The target was a DinB-like domain-containing protein from Bacteroidota.

Target sequence: MLPSPQSVANRINYLCDLLPDKFRLIPAEEFSFKPHPDKWSRKEILGHLLDSAANNHQRFVRGQLEDTPVIFYQQDNWVRVQAYQSANVALLISCWVSYNRHLAHVISQLTPENLKKQCRDKDGAAVTLAFLIEDYVQHLEHHLKQITDY

Starting minibinder sequence: SDYDYDYALERELRRLRDRVFYGDVAGLSERQKRRLYRRTRRRIRRVRRELREAYPAEARELAEDFDQIEEKLSELERQ

All structures and binding effects described here were predicted by computation, and none was measured in a laboratory.

## Candidate 1: positions 14 and 15

Changing the binder's R to E at position 14 and R to A at position 15 reduced predicted binding relative to the starting design. Both arginines, on the first helix, had rested against the target's F131, with R14 forming a salt bridge to D135 and R15 one to D123. The candidate could not be placed reliably. This acidic surface probably favored positive side chains, although the two changes were not separated.

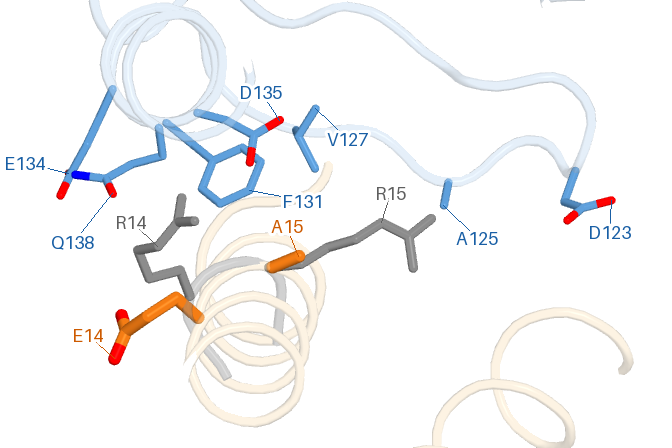
R to E at position 14 and R to A at position 15 near target D123, F131 and D135, with old side chains gray, new ones orange and target residues blue. Each close-up shows one of several predicted models, with close polar atoms joined by dashes; the description keeps to bonds found in a majority of the models.

## Candidate 2: position 11

With R to Y at position 11, the candidate came out behind the starting design in the prediction. R11, also on the first helix, had made a salt bridge with the target's D135. No dependable pose emerged, but losing that charge pair was a plausible cost.

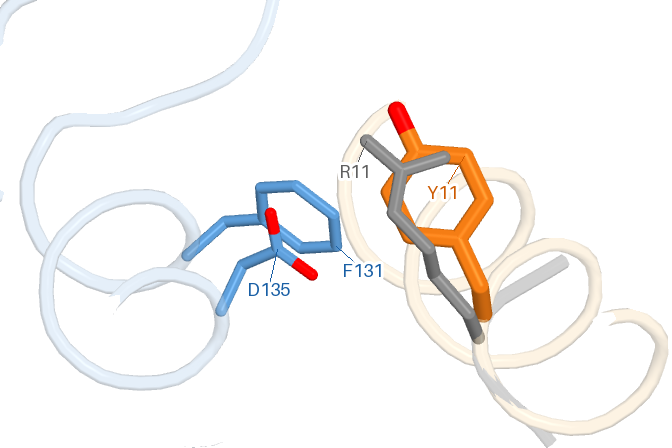
R to Y at position 11, beside target F131 and D135.

## Candidate 3: positions 18 and 22

Together, D to H at position 18 and Y to L at position 22 were predicted to be harmful. Further along the first helix, D18 had hydrogen-bonded to the side chain and backbone of the target's T128, while Y22 lay against the same threonine. The new binding arrangement was uncertain, and either change could have disturbed this fit.

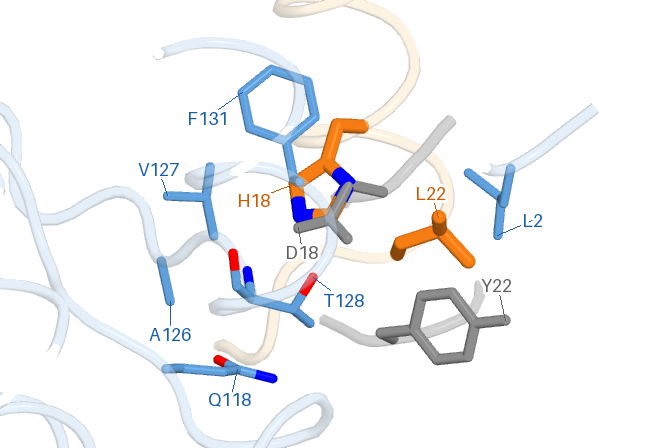
D to H at position 18 and Y to L at position 22, with target Q118, T128 and F131.

## Candidate 4: position 19

Predicted binding was improved by R to A at position 19, on the first helix. The arginine had only grazed the target's A125, and alanine made no lasting contact. Elsewhere, binder Y7 gained a hydrogen bond to target D135, and binder R11 settled against target F131. Trimming a long, little-used side chain may have let the helix seat better. This became the best design so far.

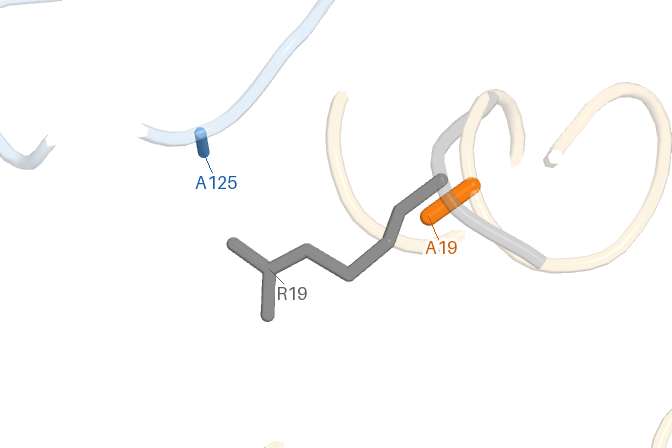
R to A at position 19, next to target A125.

## Candidate 5: position 7

Changing Y to N at position 7 reduced predicted binding against the best design so far. This first-helix tyrosine had lain across the target's Q138, H139 and H142 and hydrogen-bonded to D135. Asparagine was probably too short to cover that helical surface, though the candidate's placement was too uncertain to show it.

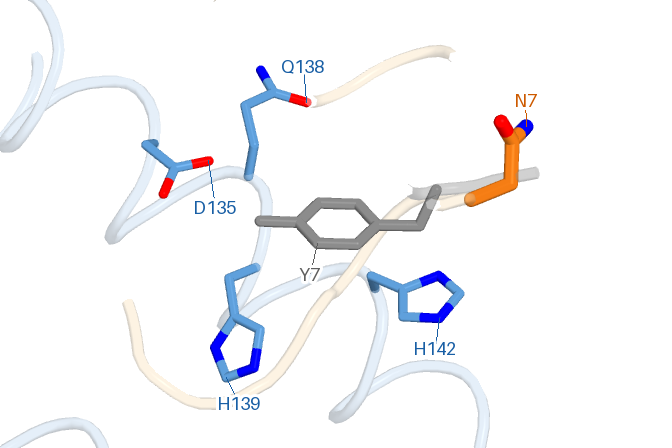
Y to N at position 7, laid onto the earlier design's pose, with target D135, Q138, H139 and H142.

## Candidate 6: positions 11 and 14

The pairing of R to A at position 11 with R to L at position 14 came out far behind in the prediction. Both arginines had formed salt bridges with the target's D135, and R11 had another with D121. No trustworthy pose was found. Two nonpolar side chains could not replace those charge pairs, which may explain the large drop.

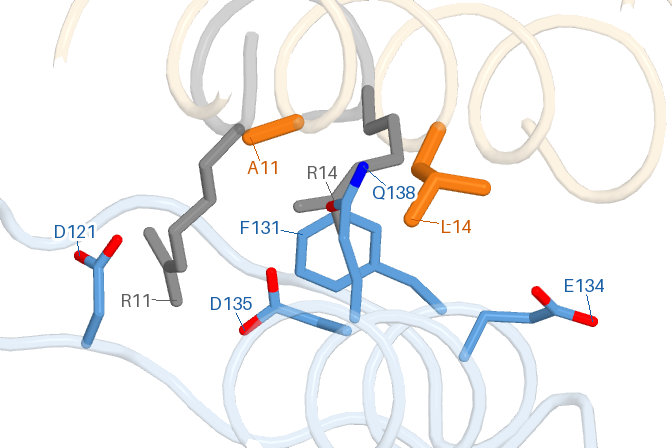
R to A at position 11 and R to L at position 14, near target D121, F131 and D135.

## Candidate 7: position 18

On its own, D to T at position 18 was predicted to be harmful. Aspartate had sat against the target's F131 and hydrogen-bonded to both the side chain and backbone of T128. The pose with threonine was unresolved, but its neutral, branched side chain probably could not reproduce the carboxylate's hydrogen bonds.

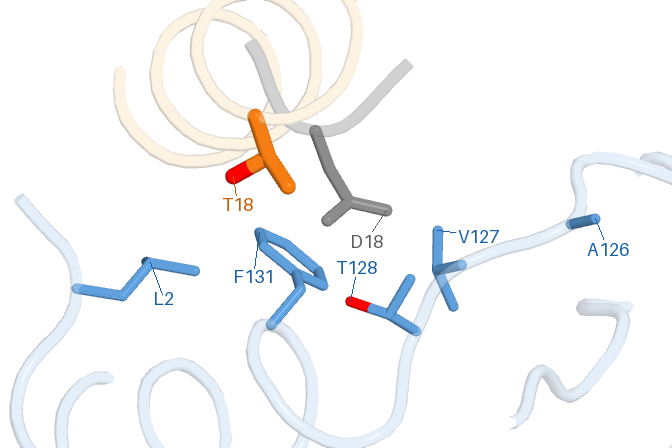
D to T at position 18, with target V127, T128 and F131.

## Candidate 8: position 24

D to N at position 24 greatly improved predicted binding. In the loop after the binder's first helix, aspartate had made no stable contact. Asparagine hydrogen-bonded to the target's T68 and, through its own backbone, to Q118 and R120. The binder shifted, and its Y22 gained a backbone hydrogen bond to target Q118, while its Y7 lost the bond to target D135. A neutral amide can donate hydrogen bonds and may have been easier to accommodate near the target's acidic D67. The change was carried forward alongside A19.

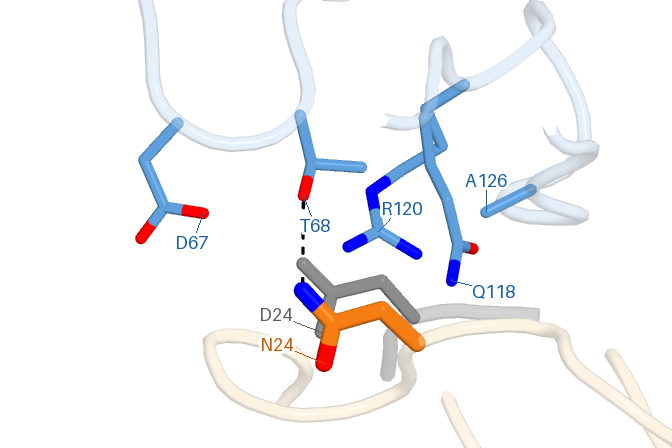
D to N at position 24, with the old binder laid onto the new pose, near target D67, T68, Q118 and R120.

## Candidate 9: position 40

Predicted binding was essentially unchanged by T to L at position 40, on the binder's second helix. Threonine had made no persistent contact, and leucine only brushed the target's A125. Binder R14 and R43 gained salt bridges to target D135 and D121, respectively, while binder Y22 lost its contact with target T128, so the effects may have cancelled. The change was not kept.

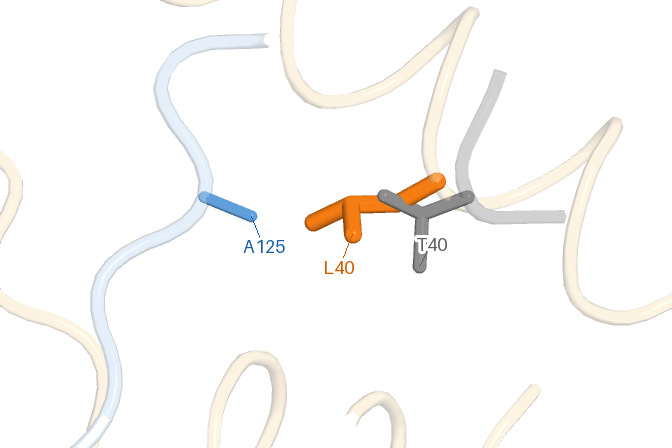
T to L at position 40, beside target A125.

## Candidate 10: position 3

Y to W at position 3 was predicted to be harmless but no help, and was set aside. Near the start of the first helix, tyrosine had leaned on the target's H142, whereas tryptophan found no steady partner. That aromatic contact therefore seemed dispensable.

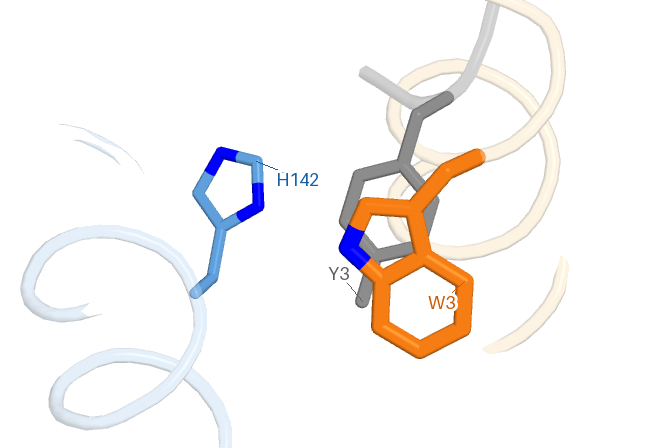
Y to W at position 3, near target H142.

## Candidate 11: position 22

Changing Y to A at position 22 sharply reduced predicted binding. Tyrosine had covered the target's T128 and hydrogen-bonded through its backbone to Q118. Alanine scarcely reached T128, and the backbone bonds from binder positions 22 and 24 to Q118 both disappeared. The ring probably helped hold the end of the helix and the adjoining loop in place.

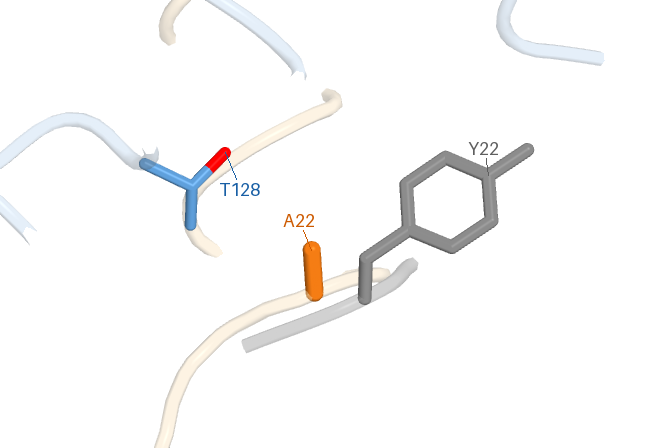
Y to A at position 22, with the old binder laid onto the new pose, beside target T128.

## Candidate 12: positions 11 and 15

A candidate with R to T at position 11 and R to K at position 15 came out behind in the prediction. Lysine preserved the salt bridge to the target's D121 and the contact with F131. Threonine lost the salt bridge to target D135 and the contact with H139, and the binder's second helix gave up contacts with target D123 and A125. New salt bridges elsewhere evidently did not compensate. Position 11 looked the likelier cause, but neither change was tested alone.

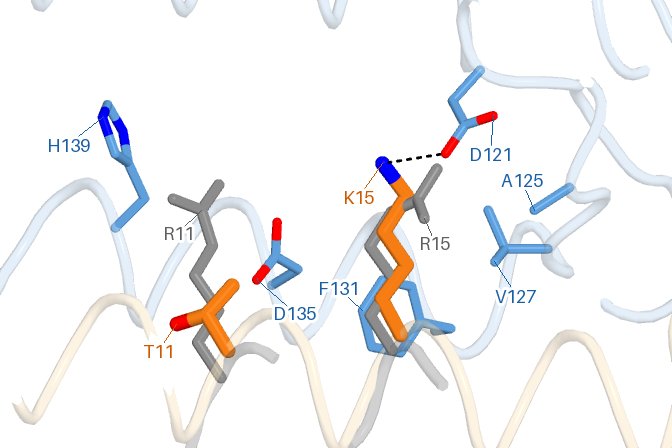
R to T at position 11 and R to K at position 15, with target D121, F131, D135 and H139.

## Candidate 13: positions 3 and 55

Combining Y to D at position 3 with Y to F at position 55 was predicted to be helpful. Position 3 lost its contact with the target's H142, and position 55, in a binder loop, had no lasting target contact before or after. Binder Y7 gained a hydrogen bond to the backbone of target H139. The changed residues' own contacts did not explain the gain, and neither could be credited alone. Both joined the best design so far.

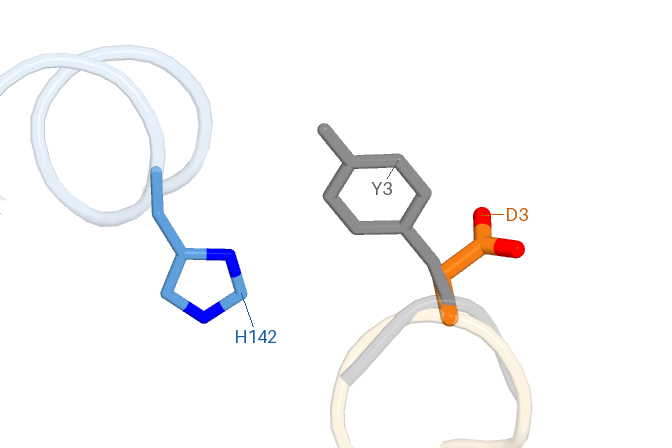
Y to D at position 3, near target H142.

## Candidate 14: positions 22 and 26

Predicted binding was greatly reduced by Y to L at position 22 with A to W at position 26. Leucine touched the target's L2 in place of tyrosine's contacts with Q118 and T128. Loop position 26 engaged the target steadily in neither form. The binder moved, and its D4 and R11 no longer rested on target H142 and H139. The result was consistent with a need for Y22, though the tryptophan may also have contributed.

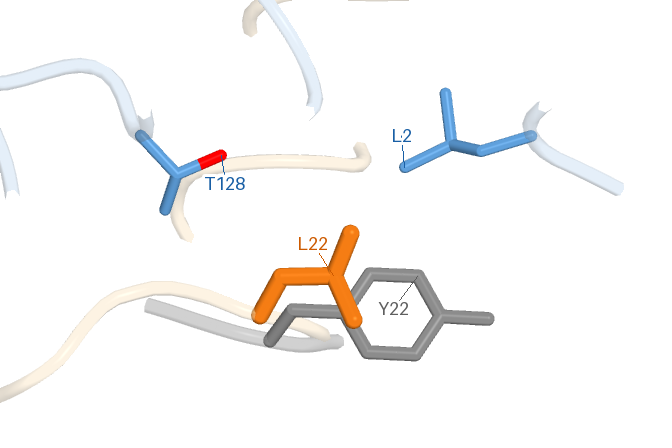
Y to L at position 22, with the old binder laid onto the new pose, near target L2 and T128.

## Candidate 15: position 7

Y to T at position 7 left the candidate far behind in the prediction. Tyrosine had lain against the target's H142 and hydrogen-bonded to the backbone of H139. Threonine kept neither contact, and binder D4 also lost its hydrogen bonds to target H142 and Q146. As with asparagine, a short polar side chain seemed unable to anchor this end of the helix.

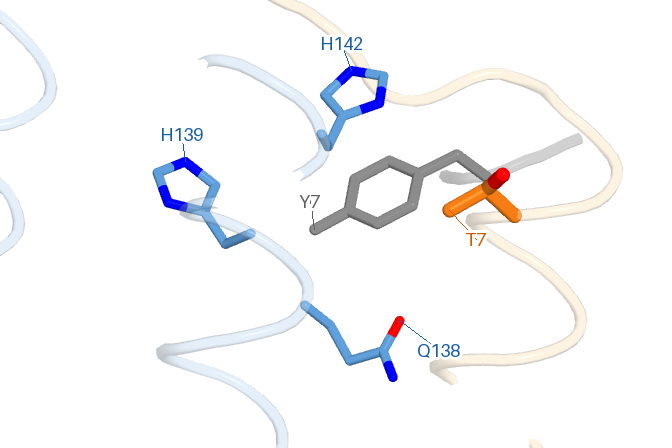
Y to T at position 7, with target Q138, H139 and H142.

## Candidate 16: position 24

The change of N to Y at position 24 was predicted to be very harmful. Asparagine's hydrogen bonds to the target's T68, Q118 and R120 gave way to a glancing contact with Q118. The pose shifted, and binder Y7 lost its bond to the backbone of target H139. Since tyrosine is also neutral, the site apparently needed the amide's size and bonding geometry as well.

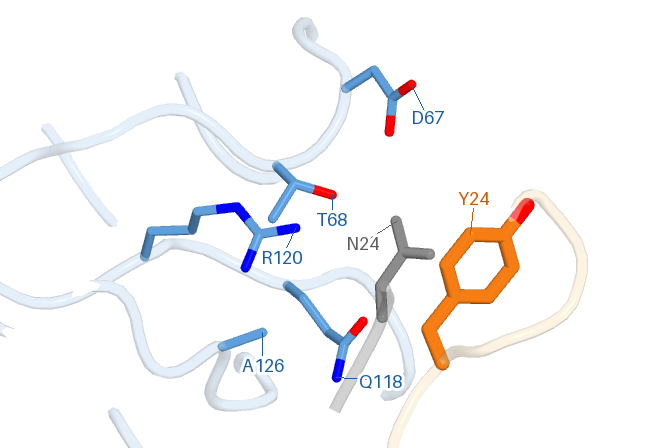
N to Y at position 24, near target D67, T68, Q118 and R120.

## The best design and what the target favored

Candidate 13 was the best overall and came out far ahead of the starting design in the prediction, with a confidently modelled interface. It carried Y to D at position 3, R to A at position 19, D to N at position 24 and Y to F at position 55.

Final sequence: SDDDYDYALERELRRLRDAVFYGNVAGLSERQKRRLYRRTRRRIRRVRRELREAFPAEARELAEDFDQIEEKLSELERQ

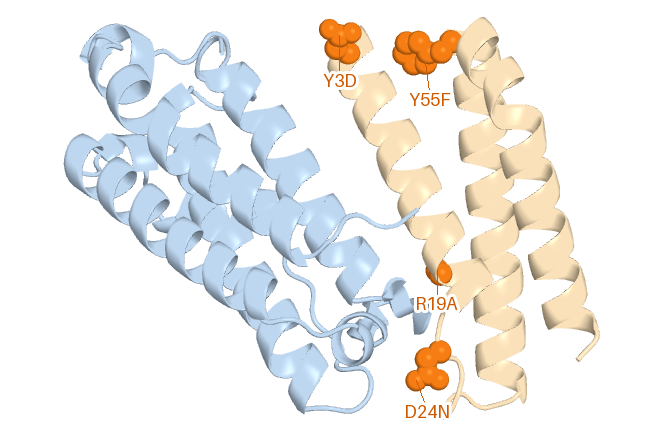
The whole final complex, with the target pale blue, the binder pale orange and side chains that differ from the start as orange spheres.

The predictions favored a binder whose first helix and following loop carried the interface. They preferred tyrosine at position 7 against the target's H139 and H142, and arginines at positions 11, 14 and 15 around target F131 and D135, although positions 14 and 15 were never changed alone. Aspartate at position 18 and tyrosine at position 22 suited target T128, while asparagine at position 24 tied the loop to target T68, Q118 and R120. Binder D4, L28, L36 and R39 added contacts but were not varied.

Alanine was preferred to arginine at position 19, and positions 3 and 40 tolerated the changes tried. The predictions argued against removing positive charge from the arginine cluster, shrinking the tyrosine at position 7 or 22, replacing the carboxylate at position 18, or putting an acidic or bulky aromatic side chain at position 24.